# Editing a minibinder against a Psychromonas C40 family peptidase

The target was a C40 family peptidase from Psychromonas.

Target sequence: MTSVIKNYFRHVSLLAVVLLLAACSSAPKQAEIKTVTNAGNKILTKSESKEAKGHHSDSAKSSDQEMSPEDLLYVLLRSEYTHWVGSPYKYGGNTLSGIDCSSLVQQVFENSFNIDLPRTTEYQVKKGISIKKSELEVGDLVFFKTGRRTRHVGIYMGDDEFFHVSTSQGTKISSLSNVYWKKHYWQSRRIID

Starting binder: EPEPVPELLEELGAALEEVVAEGGEGVPERAAHVFTQLAKRFPPEAREEVHELKFEYIRRLLQ

Predicted starting complex, target first:
């Protein structure tokens, strides 16, 4: 079962990526709709032939366009932010109508990175490797001591910003340079290497 | 009730095509969202492969 699925995905992933990206490289909009639809069918049938005409390409852009891993992480986190932004804080919550800080982190990591994190801040702070504040990278977890027994967590987004659920304002991006968050900063952890 | 993987891939491709055709701001982020939502419908043993496909697709969009 598992190996059959992996073989299927290997072939589909390679073909789907090649066909979809080839469509993207030629024109920005309308011509690509047909190619993506055909790529979906081609993955399923494999009998649809498109003529591969040998044409030399003077494009050397592929070597110039490698993006950093951090750029990919930022896009994925930005997508999660757009989904969650404005959701209100609710202790023990795990939905758009109410969510707490550690549940947000847990769901973002599961949904975007296929990484299972513990439910609570207490256990999340023990995961990954310790990171100095000066060495923060996109995707690192930032932890705060907001009360005597109260802990808080967010996801670093770069540029001194973090993605979290504010108890007063709901899910948002805040600054590590803000007086409150600077004062309450505790430690940081890197889960994604 | 597991959905057939080939039909899920076809639905994924159609949804991604719509995002690209719509264009505008945040195409890579919107594509990532489509992947994340549809990935929930894939069998659990396919999870790693779906994420790998997402990473490759988004990486190419960013070029």
């Amino acid at each position: 079962m598992t190996s059959v699925i992996k073989n299927y995905f290997r072939h589909v992933s390679l073909l789907a990526v090649v066909l979809l990206l080839a469509a993207c490289s030629s024109a920005p909009k309308q011509a690509e709709i047909k190619t993506v639809t055909n790529a979906g069918n081609k993955i399923l049938t494999k009998s649809e032939s498109k003529e591969a005409k040998g044409h030399h390409s003077d494009s050397a852009k592929s070597s110039d366009q490698e993006m950093s891993p951090e750029d990919l992480l930022y896009v994925l986190l930005r997508s999660e932010y757009t989904h969650w932004v404005g959701s209100p804080y609710k202790y023990g919550g795990n939905t758009l109508s109410g969510i707490d800080c550690s549940s947000l982190v847990q769901q973002v990591f599961e949904n975007s990175f296929n990484i299972d994190l513990p439910r609570t801040t207490e256990y999340q702070v023990k995961k990954g490797i310790s990171i100095k504040k000066s060495e923060l990278e996109v995707g690192d977890l930032v932890f705060f001591k907001t009360g005597r027994r109260t802990r808080h967590v967010g996801i670093y987004m770069g540029d001194d910003e973090f993605f979290h659920v504010s108890t007063s304002q709901g899910t948002k991006i805040s600054s590590l340079s803000n007086v409150y968050w600077k004062k309450h900063y505790w430690q940081s952890r890197r889960i994604i290497d | 009730e597991p959905e057939p993987v080939p039909e899920l891939l076809e639905e994924l491709g159609a949804a991604l095509e719509e995002v690209v055709a719509e264009g505008g701001e945040g195409v890579p982020e919107r594509a990532a969202h489509v992947f994340t939502q549809l990935a929930k419908r894939f069998p659990p043993e396919a999870r790693e492969e779906v994420h790998e496909l997402k990473f490759e697709y988004i990486r190419r969009l960013l070029q």

Nothing here was measured experimentally; all structures and binding effects are computational predictions.

## Step 1: Glu17 to Met, Pro28 to Phe, Phe55 to Trp

In the starting binder, the first baseline, Pro28 lay against target Val75 and Phe55 against target Leu76, while Glu17 had no stable partner. The edits were predicted to weaken binding greatly. No reliable pose emerged, perhaps because the larger rings crowded this hydrophobic patch.

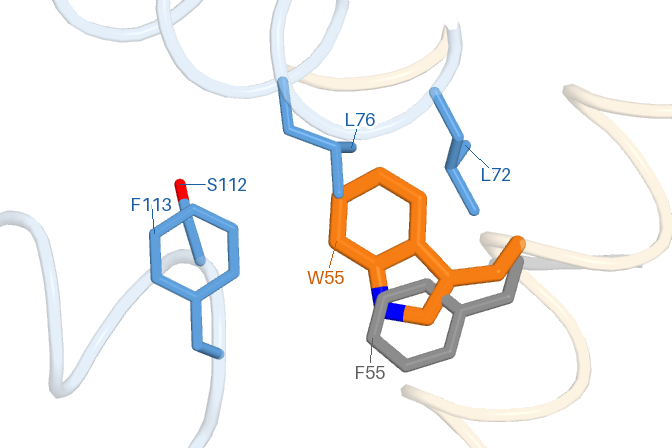
Phe55 to Trp overlaid near target Leu72, Leu76, Ser112 and Phe113, with the old side chain gray, the new orange and target residues blue. Each close-up shows one of several predicted models, with close polar atoms joined by dashes; only those that persist from model to model count as bonds in the text.

## Step 2: Pro6 to Ala, Glu29 to Lys, Ala32 to Val

Binder Glu29 touched target Val75, Arg78 and Ser79, its backbone hydrogen-bonding to Ser79. Ala32 grazed target Leu76 and Ser79, and Pro6 had no lasting contact. Predicted binding was sharply reduced, with placement uncertain. Lysine might be repelled by Arg78, but that edit was not isolated.

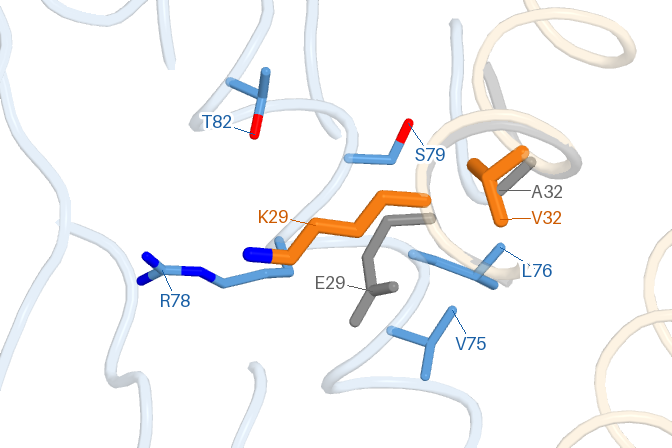
Glu29 to Lys and Ala32 to Val overlaid near target Val75, Leu76, Arg78 and Ser79.

## Step 3: Glu45 to Ala, Ala46 to Pro, Arg47 to Ile

Binder loop residues Glu45 and Ala46 brushed target Ile5 and Phe9, respectively; Arg47, in helix 3, held no steady contact. The variant ranked far lower and could not be placed confidently. Such faint original contacts do not explain the drop.

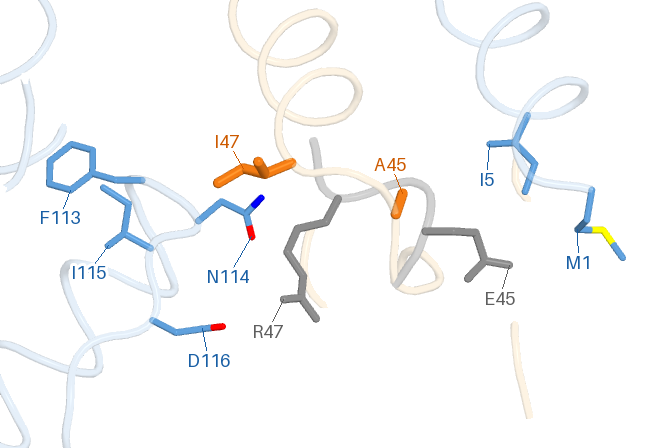
Glu45 to Ala and Arg47 to Ile overlaid near target Ile5, Phe113 and Asn114.

## Step 4: Lys40 to Leu, Glu45 to Arg, Leu62 to Phe

Near the binder's C-terminus, Leu62 rested on target Met67 and Val75. Lys40 only skimmed target Asn111, and Glu45 target Ile5. The combination was predicted to destabilize the complex severely, leaving no dependable pose. A rigid ring may fit poorly at position 62, though the charge changes could also be responsible.

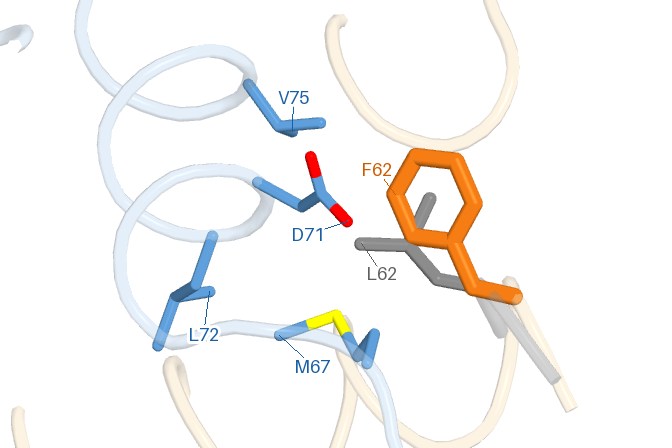
Leu62 to Phe overlaid near target Met67, Asp71, Leu72 and Val75.

## Step 5: Leu9 to Ala, Glu49 to Asp, Arg60 to Lys

Binder Leu9, in helix 1, contacted target Val12, and Glu49, in helix 3, target Phe9. Arg60 had no regular partner. Predicted binding was essentially unchanged, and the baseline was retained. In a different pose, Asp49 met target Leu21, while Ala9 and Lys60 made no steady contact. The original Val12 and Phe9 contacts may have contributed little.

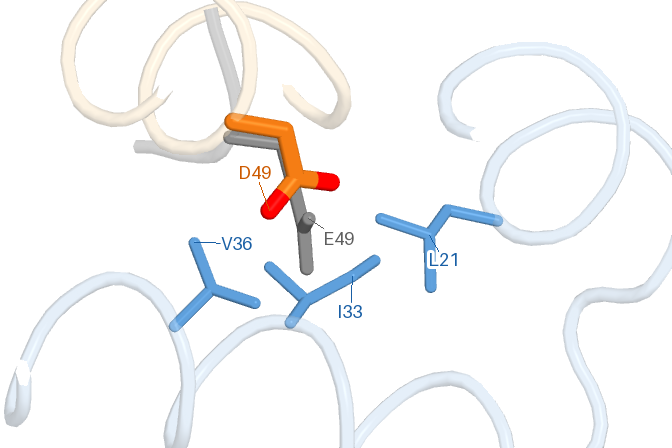
Glu49 to Asp near target Leu21, Ile33 and Val36, with the old binder overlaid.

## Step 6: Glu7 to Met

Glu7, in the binder's first helix, did not consistently reach the target. Replacing it was predicted to weaken binding. The pose changed, but Met7 found no partner either, so its contacts offer no explanation.

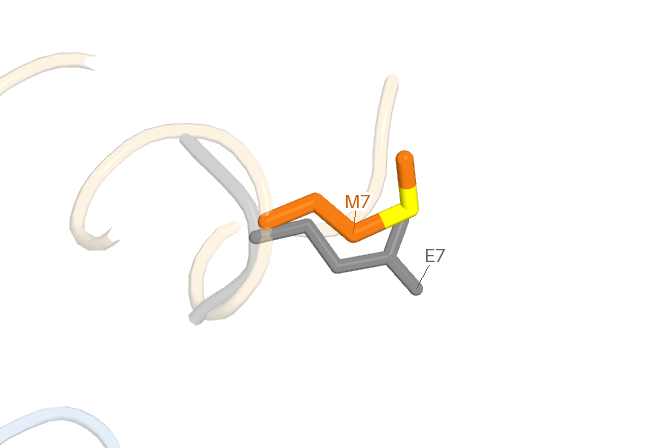
Glu7 to Met, with no target residue close enough to draw.

## Step 7: Glu17 to Leu, Ala32 to Ile, His51 to Pro

Binder His51 sat against target Asn114, Ala32 lightly touched target Leu76 and Ser79, and Glu17 had no fixed partner. This variant ranked much lower, without a trustworthy pose. Proline lacks a backbone NH and could have distorted helix 3, though the other edits may share the blame.

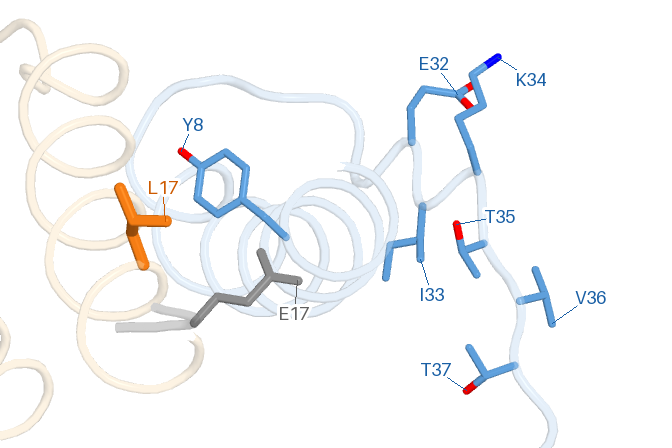
Glu17 to Leu near target Tyr8 and Glu32 through Thr37.

## Step 8: Lys54 to Met

Lys54, in binder helix 3, leaned on target Leu76 and hydrogen-bonded to the backbone of target Ser112. The edit was predicted to strengthen binding and entered the baseline.

Met54 packed against both residues without the hydrogen bond. The pose shifted, bringing binder Val5 onto target Glu32 and Thr35, and binder Pro6 onto Thr35. Methionine is long and flexible like lysine but uncharged, so it probably avoided the cost of partly burying a charge beside Leu76.

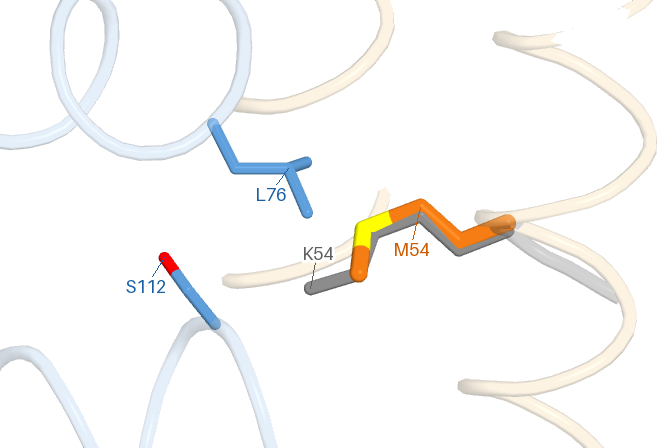
Lys54 to Met beside target Leu76 and Ser112, with the old binder overlaid.

## Step 9: Glu17 to Asp, Glu29 to Leu, Leu53 to Met

Binder Glu17 now formed a salt bridge with target Lys46, and Leu53 covered target Gly40 and Leu44. Glu29 still met target Val75, Arg78 and Ser79. Predicted binding was greatly reduced, and no clear pose remained. The shorter aspartate may have missed Lys46, and leucine removed an acid near Arg78, but these effects could not be separated.

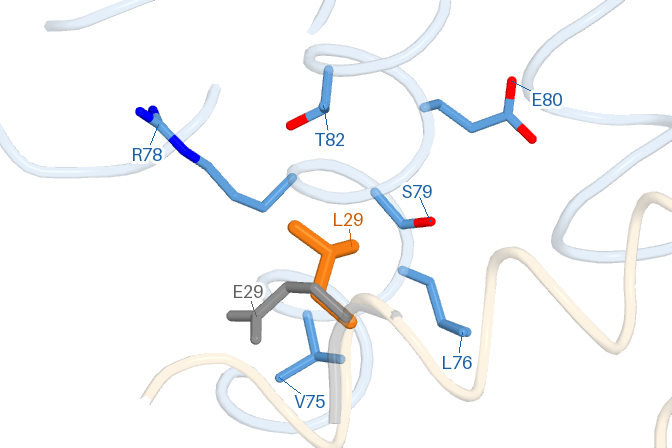
Glu29 to Leu overlaid near target Val75, Arg78 and Ser79.

## Step 10: Phe42 to Arg

Phe42, in the loop before binder helix 3, contacted target Val36. This edit alone was predicted to destabilize the complex badly. The binder's position became uncertain; a charged side chain probably could not replace the ring's hydrophobic packing, whether against Val36 or within the binder.

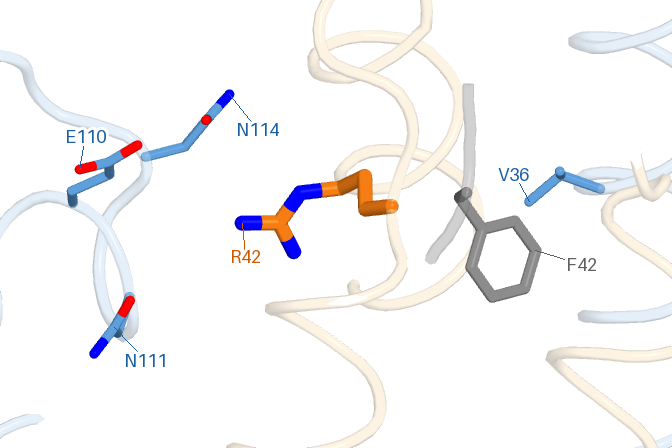
Phe42 to Arg overlaid near target Val36, Glu110, Asn111 and Asn114.

## Step 11: Ala46 to Val

Binder loop residue Ala46 just reached target Val36. The variant ranked lower. In a shifted pose, Val46 met target Lys46 and Ser47, while binder Val5, Pro6 and Leu9 gained target Ser47, Tyr8 and Ile43, respectively. Helix 1 lost its contacts with target Glu32 and Thr35, so the rearrangement may have cost more than it returned.

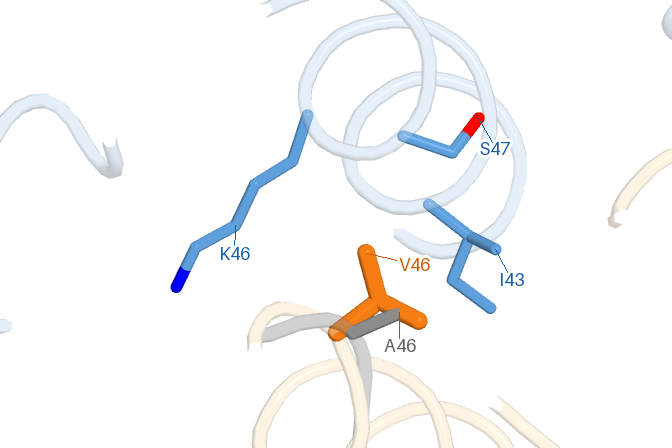
Ala46 to Val near target Ile43, Lys46 and Ser47, with the old binder overlaid.

## Step 12: Glu45 to Arg, Glu48 to Gln, Met54 to Phe

Binder Glu45 lay on target Lys29, close to the like-charged target Glu32. Binder Glu48 grazed target Asn114, and Met54 contacted target Leu76 and Ser112. The set was predicted to weaken binding drastically and gave no reliable pose. Arginine might clash in charge with Lys29, or phenylalanine might be too rigid for methionine's place.

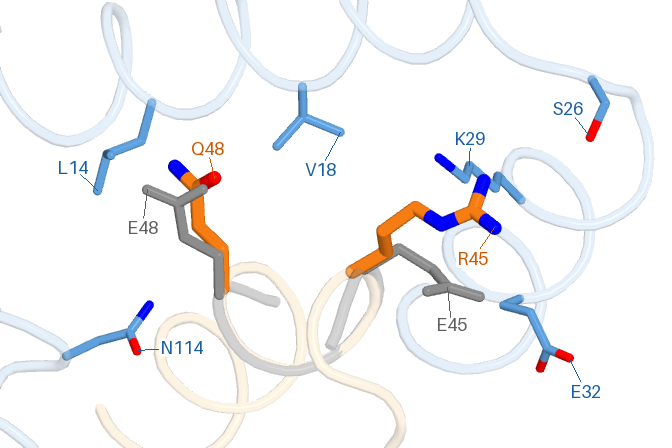
Glu45 to Arg and Glu48 to Gln overlaid near target Lys29, Glu32 and Asn114.

## Step 13: Val50 to Leu

Val50, in binder helix 3, nestled against target Val36. Predicted binding was reduced. Leu50 hardly touched Val36, binder Phe42 lost that residue too, and binder Pro6 left target Thr35. Although larger, leucine apparently matched this surface less well than compact valine.

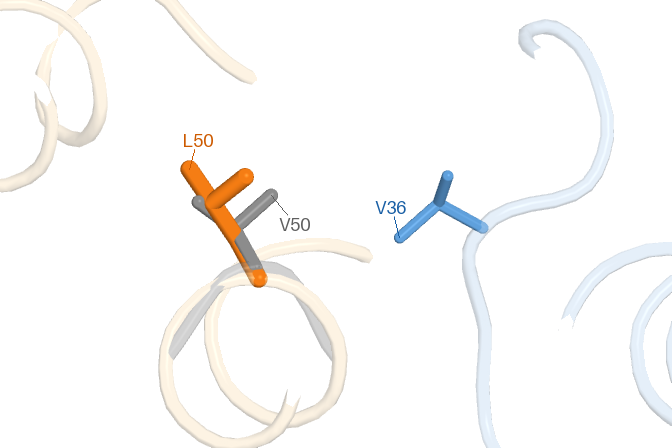
Val50 to Leu beside target Val36, with the old binder overlaid.

## Step 14: Leu61 to Arg

Leu61, late in binder helix 3, made glancing contact with target Ser47. The variant ranked far lower. Arg61 only brushed target Ser47 and Glu51, and binder Met54, Ile58 and Arg60 lost target Ser112, Val75 and Glu48, respectively. Leucine may have helped seat the whole helix despite its slight direct contact.

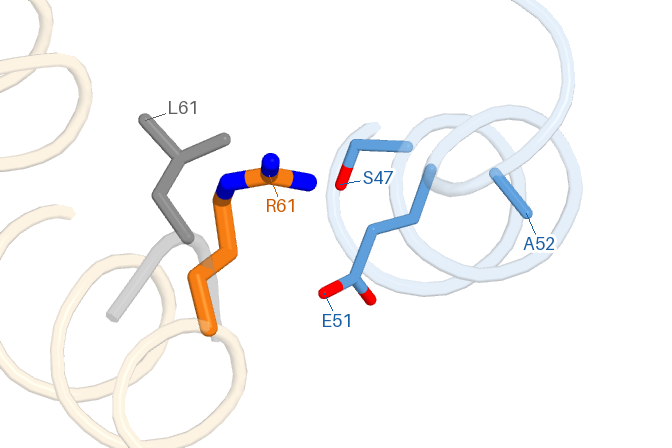
Leu61 to Arg near target Ser47, Glu51 and Ala52.

## Step 15: Ala15 to Lys, Val20 to Glu, Ala46 to Val

In binder helix 1, Ala15 had no steady partner and Val20 skimmed target Lys50. Ala46 lightly touched target Val36. Predicted binding was improved, and all three edits joined the baseline.

Glu20 hydrogen-bonded to target Ser47, despite the like charge of nearby target Glu51. Val46 packed on target Glu32, Ile33 and Val36, while Lys15 stayed unengaged. Binder Val5 lost target Thr35, Phe42 lost Val36, and Glu49 lost a hydrogen bond to target Thr37. Since Val46 alone had ranked lower, the helix 1 edits mattered, perhaps by holding a pose in which valine could reach this largely hydrophobic patch.

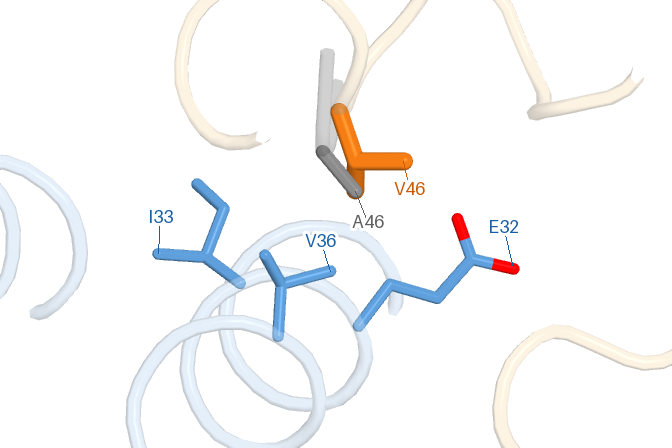
Ala46 to Val beside target Glu32, Ile33 and Val36.

## Step 16: Glu48 to Arg, Phe55 to Tyr, Arg59 to Val

Along binder helix 3, Glu48 grazed target Asn114, Phe55 contacted target Tyr8, Leu72 and Leu76, and Arg59 lay on target Phe9. The edits were predicted to stabilize the complex and were carried forward.

Tyr55 kept Leu72 and Leu76, left Tyr8 and added a hydrogen bond to the backbone of target Ser112. Val59 settled on target Met67, while Arg48 brushed target His11 and Asn114. Tyrosine plausibly supplied the polar link that Lys54 once made, without its charge, and valine suits a nonpolar neighbor. No edit could be credited individually.

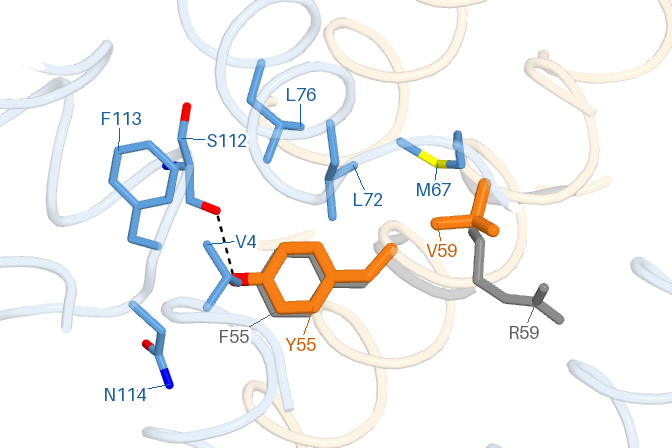
Phe55 to Tyr and Arg59 to Val near target Met67, Leu72, Leu76 and Ser112.

## The resulting design

The step 16 design was the best overall, ranking far higher than the start with a confidently predicted interface.

Final binder: EPEPVPELLEELGAKLEEVEAEGGEGVPERAAHVFTQLAKRFPPEVRREVHELMYEYIVRLLQ

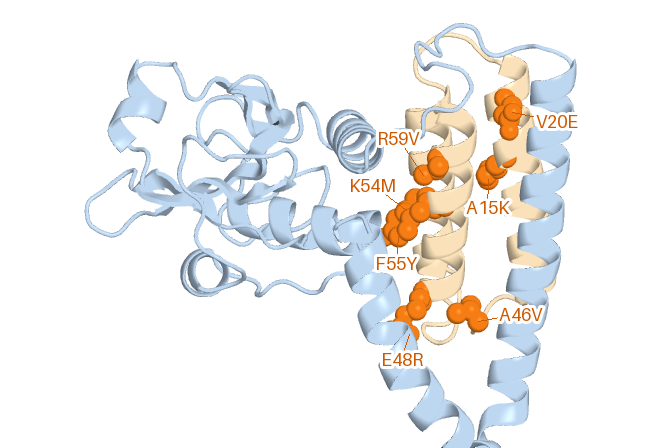
The final complex, with the target pale blue, the binder pale orange and changed side chains as orange spheres.

## What this target wants

The predictions favor hydrophobic side chains over target Met67, Leu72, Val75 and Leu76, supplied by binder Pro28, Met54, Tyr55, Ile58, Val59 and Leu62. Methionine in place of lysine at 54 was the only gain isolated to one edit. A second surface, from target Ile33 to Leu44, took nonpolar packing from binder Leu9, Leu12, Val46, Leu53 and Tyr57.

Polar groups completed the modelled interface. Binder Glu17 and Arg60 formed salt bridges with target Lys46 and Glu48, respectively. Glu20 hydrogen-bonded to target Ser47, the backbones of Glu29 and His33 to target Ser79, and His51 and Tyr55 to the target backbone at Asn111 and Ser112.

The predictions argue against arginine at binder positions 42 and 61, leucine at 50, methionine at 7, and Val46 without its accompanying helix 1 edits. Bulkier rings at 28, 54 and 62, tryptophan at 55, proline at 51 and replacing Glu29 also warrant caution, although these were tried only in combinations.